Side-chain swaps in an antibody Fv against a carrier domain protein

The starting design is an antibody Fv that rests mainly on its VH loops against a carrier domain-containing protein from the Microgenomates group. Every structure and binding effect here comes from computation, not experiment.

Target: MDKKSQIIKRLAEHIGVEPEDIDEDDAFLTDLHMNPMEMSDFVHSLTSLDLDVSHLNLAEIETIADLLEALGAVELS

Starting design: VH: QVQLQQSGDDLVKPGASVKLSCKASGYDFKYHNIDWIKQRPGQGLEWIGRIKPGEGNTYYNEIFKGKATLTVDISSSTAYIQLSSLSSEDSAVYFCARLERKKIEFDYWGQGTSVTVSS VL: DIQMTQSPASLSASVGETVTITCRTSGDIKGWLAWYQQKQGKSPQLLVYNANNLADGVPSRFSGSGSVTQYTLKISSLQPEDFGNYYCQHGFDSPLTFGGGTKVEIK

Folding the sequences together gives this model.
């Protein structure tokens, strides 16, 4: 499972939705209803996937696509 | 055909404990939160807490800490609430409900389990 | 904790009337509000989510509106099947809370 899929699966478990119901364009606050504390908790949980989250600027991350790009977890085409 | 099937009603004595069940079917249990809601006779709805089956995390309304304990059994797709040190104030209908996170709403409810505490 | 103040606690109305139920919150819940109908002896049923979205299968005589700290459920052309209890619920922060409820009785 690639890093993108692992991150989406972790998010799905964290908030309680099925992975296929998550759209990369979903906004964490307005579409997934994640408050800042839930967002911080989720991001820190990603360290278990060997992702460096220490340098993220969460204020600049609005959507799942933004997070994936900041973590370098986008698919190559 | 999502369904939440709750255990049968209970008559219990003061000071006892009771464990109620909520069996889920028709969806992937791991990916949906289960919340518990209390309703006393003729009263409104009171949120007890939430369990996230995938992470195992629980969240409680402060007034139910020490009263209610939420658990799950993933293999049987069943959520549980244990109520301890029962008193007459615990006599109520207890609902389980599935939280739809993207809409912040309870889209499916169990039928409710009535607990009656009597001497 | 976000407190929910729902009003009125009860009302009586005739079939065909329009009724309005209000839910006020102690803080901005950003429209993360649902409305439920509960018939006696039954589980609650969703009417409105995200303040103003009608749930599937709910008659169009129901509508939700509001923002920030004040939210309204409107029932236009009240029908006999609409009697029962109505509750608002916020999902903005933990704990989730319900309004105190509104009993709607048909005259």
């Amino acid at each position: 499972m690639d890093k993108k899929s692992q991150i989406i699966k972790r998010l799905a478990e964290h908030i309680g939705v099925e992975p296929e119901d998550i759209d990369e364009d979903d906004a964490f606050l307005t579409d997934l209803h994640m408050n800042p504390m839930e967002m911080s908790d989720f991001v820190h949980s990603l360290t278990s996937l060997d992702l460096d989250v220490s340098h993220l600027n969460l204020a600049e991350i609005e959507t799942i696509a933004d997070l994936l790009e900041a973590l370098g977890a986008v698919e190559l085409s | 055909q999502v369904q939440l099937q709750q255990s049968g009603d209970d008559l219990v004595k003061p000071g006892a404990s009771v464990k109620l069940s909520c069996k889920a079917s028709g969806y992937d249990f791991k990916y949906h939160n289960i919340d518990w809601i209390k309703q006393r006779p003729g009263q409104g709805l009171e949120w007890i807490g939430r369990i996230k089956p995938g992470e195992g995390n629980t969240y409680y309304n402060e007034i139910f800490k020490g009263k209610a304990t939420l658990t799950v059994d993933i293999s049987s797709s069943t959520a549980y609430i244990q109520l301890s040190s029962l008193s007459s104030e615990d006599s109520a209908v207890y609902f389980c409900a599935r939280l739809e996170r993207k809409k912040i709403e309870f889209d499916y409810w169990g039928q409710g389990t009535s607990v009656t505490v009597s001497s | 904790d976000i407190q929910m103040t729902q009003s009125p606690a009860s009302l009586s109305a005739s079939v065909g009337e329009t009724v309005t139920i209000t839910c006020r919150t102690s803080g901005d819940i950003k429209g993360w509000l649902a409305w439920y109908q509960q018939k006696q002896g039954k589980s609650p049923q969703l009417l409105v989510y995200n303040a103003n979205n009608l749930a599937d299968g709910v008659p169009s005589r129901f509508s939700g509106s509001g923002s920030v700290t004040q939210y309204t459920l409107k029932i236009s052309s009240l029908q006999p099947e609409d009697f029962g209890n109505y509750y608002c619920q916020h999902g903005f922060d933990s704990p989730l809370t319900f309004g105190g409820g509104t009993k709607v009785e048909i005259k």

Numbering is sequential along each chain, and residues without a VH or VL label are the target's. VH CDR-H1 and CDR-H2 meet the helix ending at I15 and the loop after it. CDR-H3 reaches D21, D26, L32, H33 and E38, while VL W32 leans on L29 and H33. Each step is compared with the template, the best design so far.

1. Q: What does VH K30R do in CDR-H1? A: It ranks about level, and the template stays. The lysine forms a salt bridge with E13 but sits near the like charge of K9. Arginine keeps no stable contact, so the lysine's attraction and repulsion may roughly cancel.

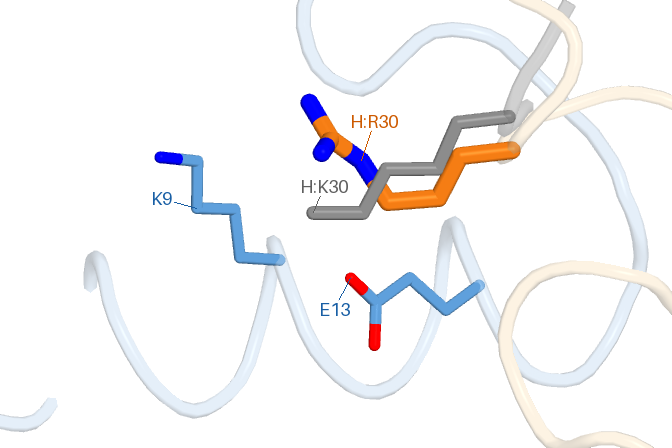
VH K30R near K9 and E13, with the old side chain gray, the new one orange and target residues blue. Dashes in these pictures mark polar contacts in a single prediction; the text follows the consensus of the predictions, so the two can differ.

2. Q: How does VH E55I fare in CDR-H2? A: It is predicted to improve binding and becomes the template. Glutamate hydrogen-bonds to H14 and lies against E13, another acid. Isoleucine simply packs on H14. Removing a negative charge beside E13 plausibly outweighs the lost hydrogen bond.

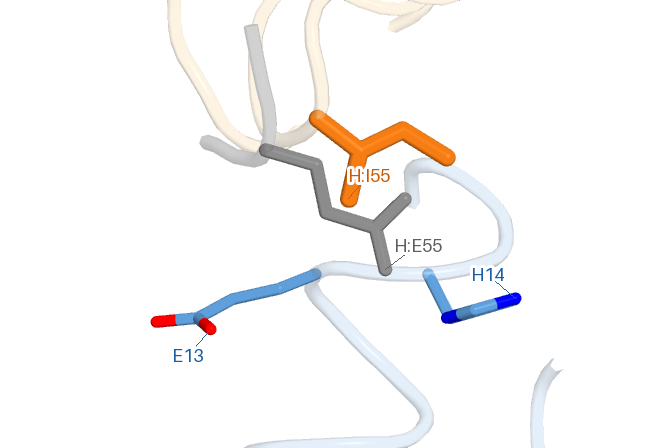
VH E55I with E13 and H14.

3. Q: What follows from VH Y31I in CDR-H1? A: The variant ranks far lower and is dropped. Tyrosine spreads over A12, E13, V17, E18 and P19, with its backbone hydrogen-bonded to that of V17. With isoleucine, no reliable binding pose emerges. A short, branched chain probably cannot cover what the flat ring does.

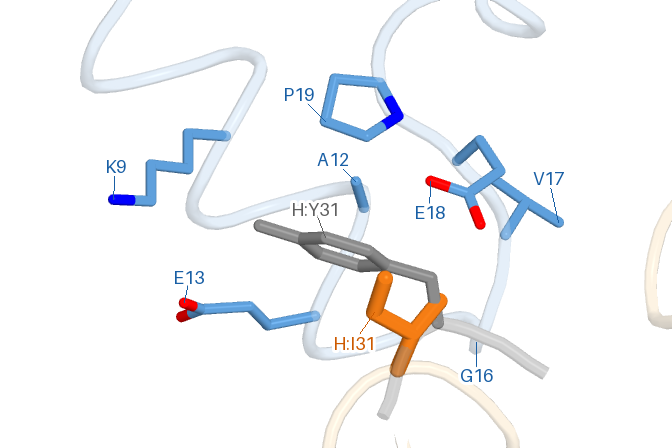
VH Y31I with K9, A12, E13 and G16 through P19.

4. Q: And VL F92Y, in CDR-L3? A: It is inferior by the score, so phenylalanine stays. The original residue has no lasting hold on the target, whereas the tyrosine's backbone hydrogen-bonds to N35. That apparent gain leaves the decline unexplained.

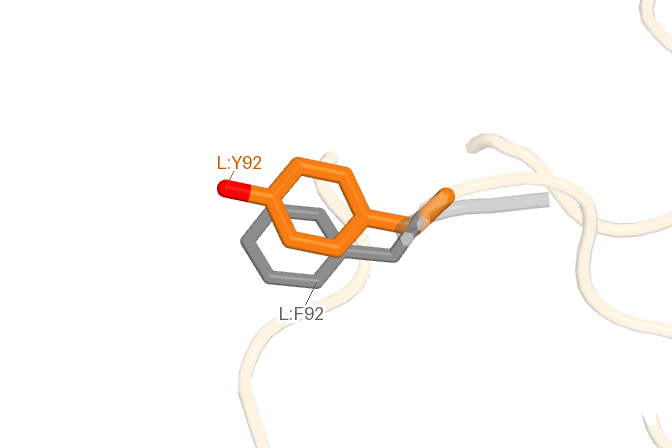
VL F92Y, with the old binder laid onto the new pose and no target residue near enough to draw.

5. Q: What happens with VH Y31S+N33S? A: The pair is predicted to impair binding severely and is set aside. The template has the VH Y31 ring on the target and a hydrogen bond from VH N33 to the I15 backbone. With the serines, the Fv cannot be placed with confidence. Step 3 makes the missing ring a suspect, but the swaps are not separated.

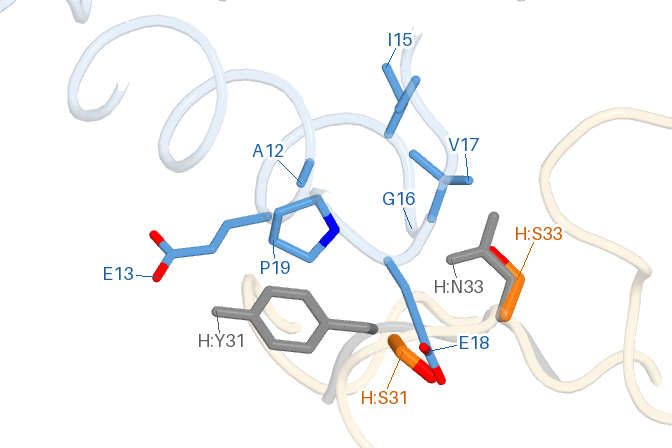
VH Y31S+N33S laid onto the earlier design's pose, with A12, E13 and I15 through P19.

6. Q: Where does VH Y31K rank? A: Far below the template, which stands. Lysine might seem suited to the nearby acids E13 and E18, yet the tyrosine's packing gives way to no dependable pose. Complementary charge apparently cannot replace a broad aromatic face.

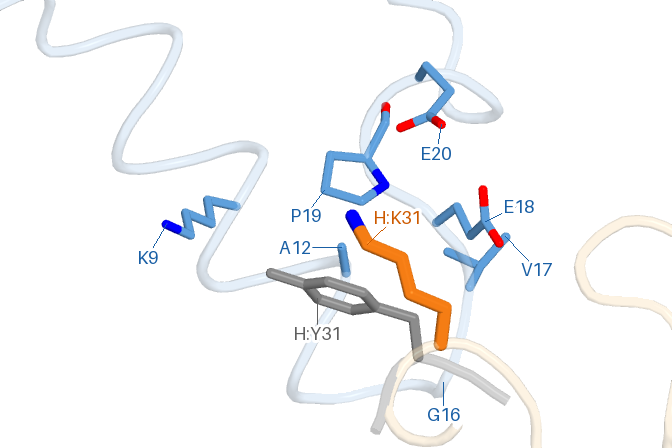
VH Y31K laid onto the earlier design's pose, with K9, A12 and G16 through E20.

7. Q: What is the effect of VH K102T in CDR-H3? A: By the score it is greatly inferior, and lysine is retained. That residue makes a salt bridge with D26, hydrogen-bonds to the D21 backbone and packs on L32. Threonine leaves the pose uncertain, probably because it has neither the reach nor the charge for this acidic patch.

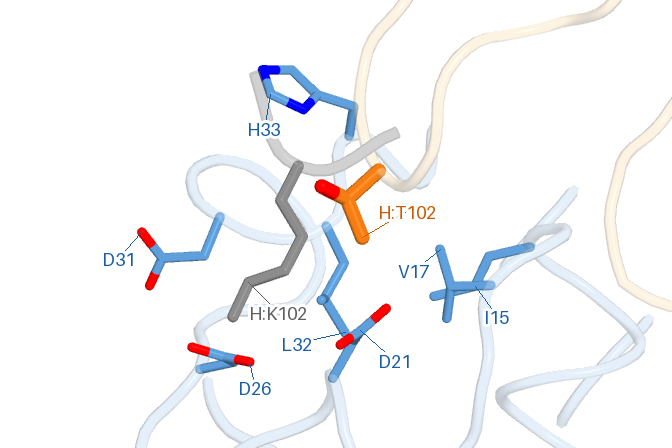
VH K102T with I15, V17, D21, D26 and D31 through H33.

8. Q: How does VH N33F+R101Y compare? A: It ranks lower and is not kept. Phenylalanine trades the hydrogen bond to I15 for packing on H14, I15 and G16. Tyrosine replaces the arginine's salt bridge to E38 with a hydrogen bond and no longer bonds to the I15 and L32 backbones. The rings may be too bulky, though neither can be blamed individually.

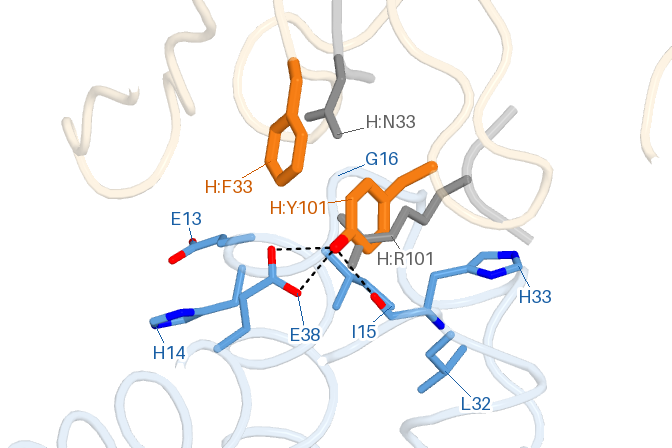
VH N33F+R101Y with E13 through G16, L32, H33 and E38.

9. Q: What comes of VH R101T? A: It is predicted to improve binding greatly and is carried forward. Arginine bonds to the backbones of I15, L32 and H33 and pairs with E38. Threonine instead hydrogen-bonds to the G16 backbone and packs on V17. The contacts alone do not explain so large a gain, but a compact polar residue may let CDR-H3 settle more comfortably.

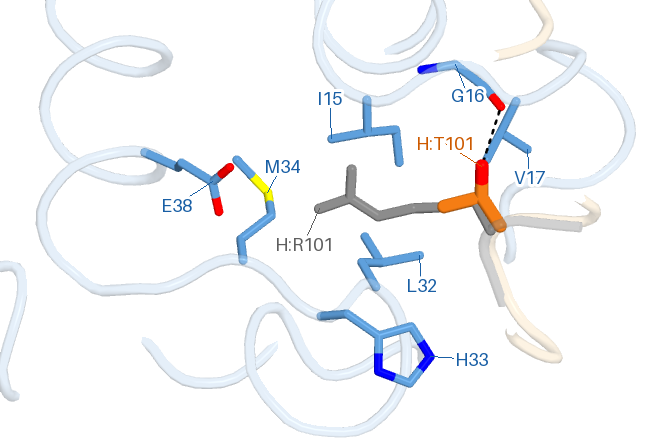
VH R101T with I15 through V17, L32 through M34 and E38.

10. Q: What does VH N33L do by itself? A: This variant is inferior by the score, and the template holds. Leucine packs on I15 and G16 but cannot make the asparagine's hydrogen bond to the I15 backbone. VH T101 also loses its hold on G16 and V17. In this setting, the new packing seems not to repay those losses.

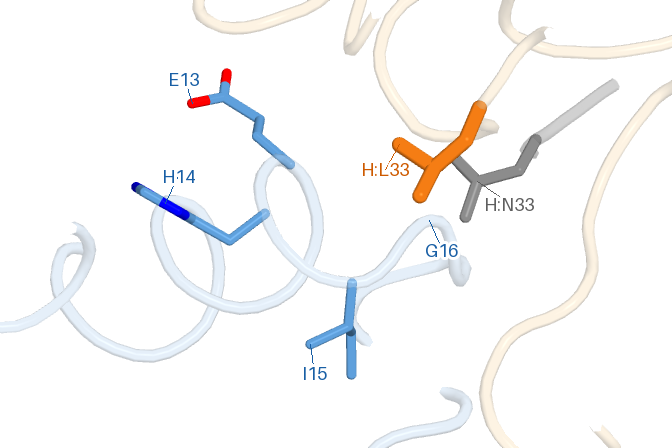
VH N33L with E13 through G16.

11. Q: How about VH Y31E? A: A large impairment of binding is predicted, so tyrosine remains. Its packing from A12 to P19 is gone, and no trustworthy pose is found. Glutamate may be repelled by E13 and E18, but since lysine and isoleucine also rank far lower, the absent ring is the likelier common cause.

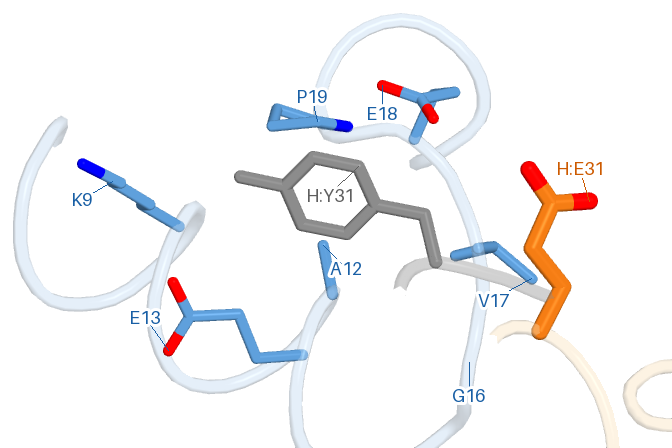
VH Y31E with K9, A12, E13 and G16 through P19.

12. Q: What results from VH K30R+T101G? A: The pair ranks below the template and is discarded. Arginine touches E13 without the lysine's salt bridge. Glycine bonds to G16 through its backbone but lacks the threonine's packing on V17. VH K30R makes little difference in step 1, which points toward the glycine, although that comparison uses another template.

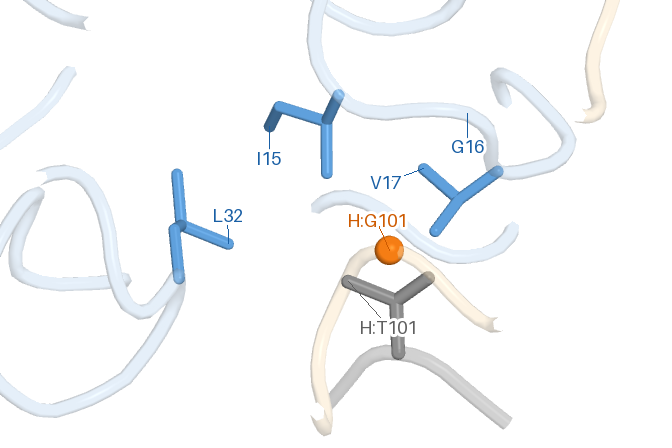
VH T101G with I15 through V17 and L32.

13. Q: How does VH N33L+E105G fare? A: It is superior by the score and becomes the template. Leucine again exchanges the I15 hydrogen bond for packing on I15 and G16, and VH K52 gains contact with H14. VH position 105, in CDR-H3, has no persistent target contact before or after. Yet VH E105G is the only difference from step 10, so it earns the credit when leucine is present. It may free the loop or remove an unwelcome charge near an acidic target.

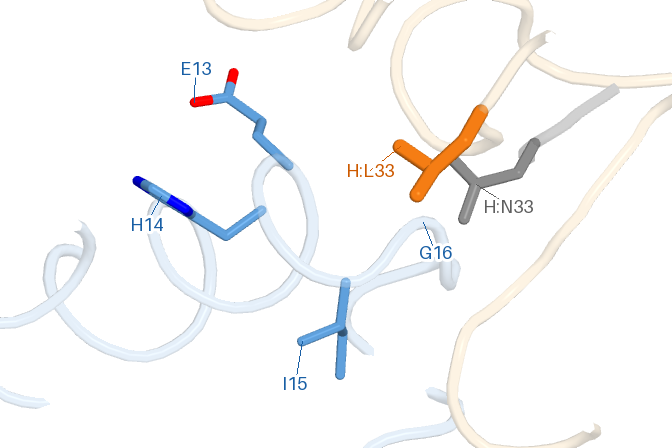
VH N33L with E13 through G16.

14. Q: What about VH L33I + VL W32V? A: Together they are predicted to impair binding, and neither is kept. Isoleucine holds G16 but lets go of I15. Valine, in CDR-L1, touches only H33, where tryptophan also covers L29 and N35. New contacts appear at M37 and E38, but thinner packing at either swapped site could account for the decline.

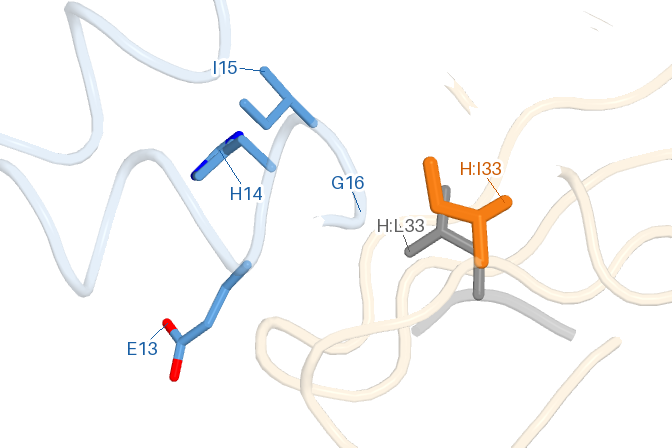
VH L33I with E13 through G16.

15. Q: What does VH K52A do in CDR-H2? A: It ranks much lower, leaving the template unchanged. In this template the lysine packs on H14, hydrogen-bonds to its backbone and forms a salt bridge with E38. Alanine only grazes E13 and H14, so a long, positive side chain seems needed to link the helix end to E38.

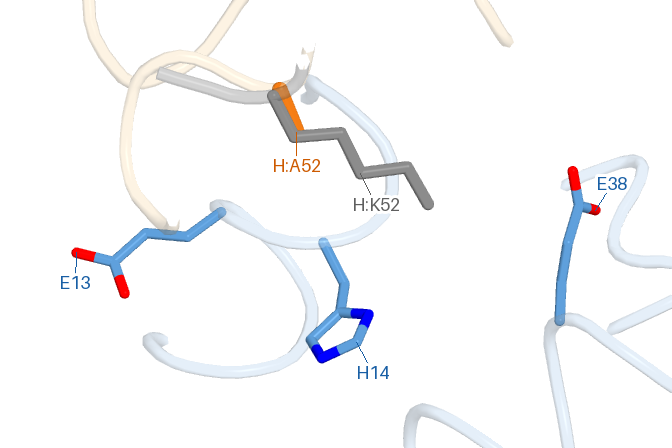
VH K52A with E13, H14 and E38.

16. Q: How does VH H32Y+T101Y compare? A: It is inferior by the score and is not adopted. At VH position 32, either ring merely brushes G16 and E18. At VH position 101, tyrosine gains contact with M34 and E38 but gives up the threonine's side-chain hydrogen bonds to the I15 and L32 backbones. Those bonds may matter more than added bulk, though the swaps are not tested apart.

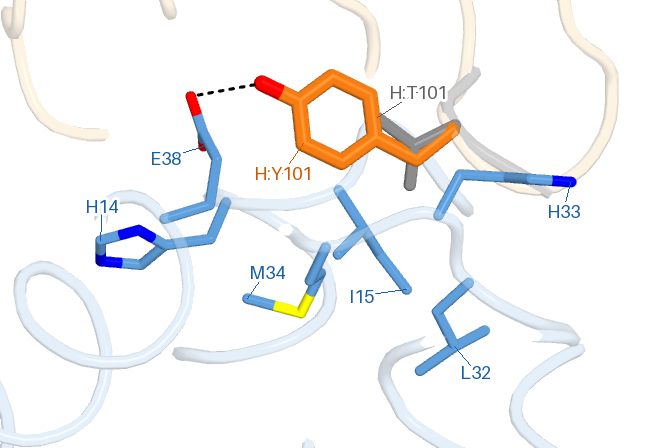
VH T101Y with H14, I15, L32 through M34 and E38.

The best design overall comes from step 13 and carries VH N33L+E55I+R101T+E105G. It ranks far higher than the start, and its interface is predicted with confidence.

Final design: VH: QVQLQQSGDDLVKPGASVKLSCKASGYDFKYHLIDWIKQRPGQGLEWIGRIKPGIGNTYYNEIFKGKATLTVDISSSTAYIQLSSLSSEDSAVYFCARLETKKIGFDYWGQGTSVTVSS VL: DIQMTQSPASLSASVGETVTITCRTSGDIKGWLAWYQQKQGKSPQLLVYNANNLADGVPSRFSGSGSVTQYTLKISSLQPEDFGNYYCQHGFDSPLTFGGGTKVEIK

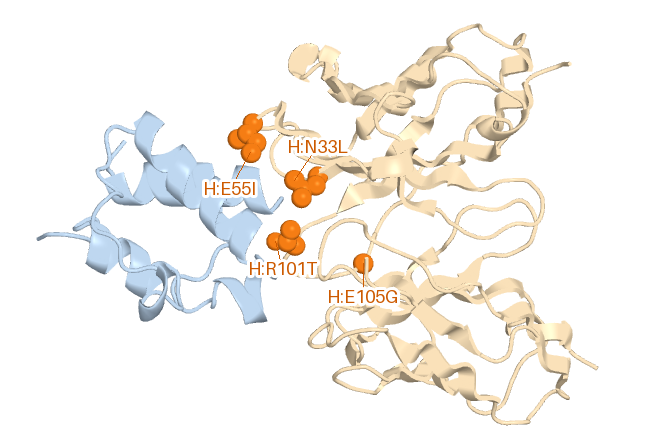
The whole final complex, with the target pale blue, the binder pale orange and side chains that differ from the start as orange spheres.

What does this target want from a binder? The predictions favor tyrosine at VH 31, lying over the helix end and P19, and long, positive side chains at VH 52 and VH 102, reaching E38 and D26. These positions appear to carry the interface. They also favor a compact hydrogen-bonding residue at VH 101, against the backbone around I15, and a nonpolar one at VH 55, against H14. Leucine at VH 33 is favored only alongside glycine at VH 105. VL W32 seems worth keeping over L29 and H33, though it is never swapped alone.

The predictions argue against losing the VH Y31 ring, shortening VH K52 or VH K102, placing an acid at VH 55 beside E13, and putting tyrosine at VL 92. Arginine and, less certainly, tyrosine or glycine are disfavored at VH 101, where a snug fit appears to count for more than a long reach.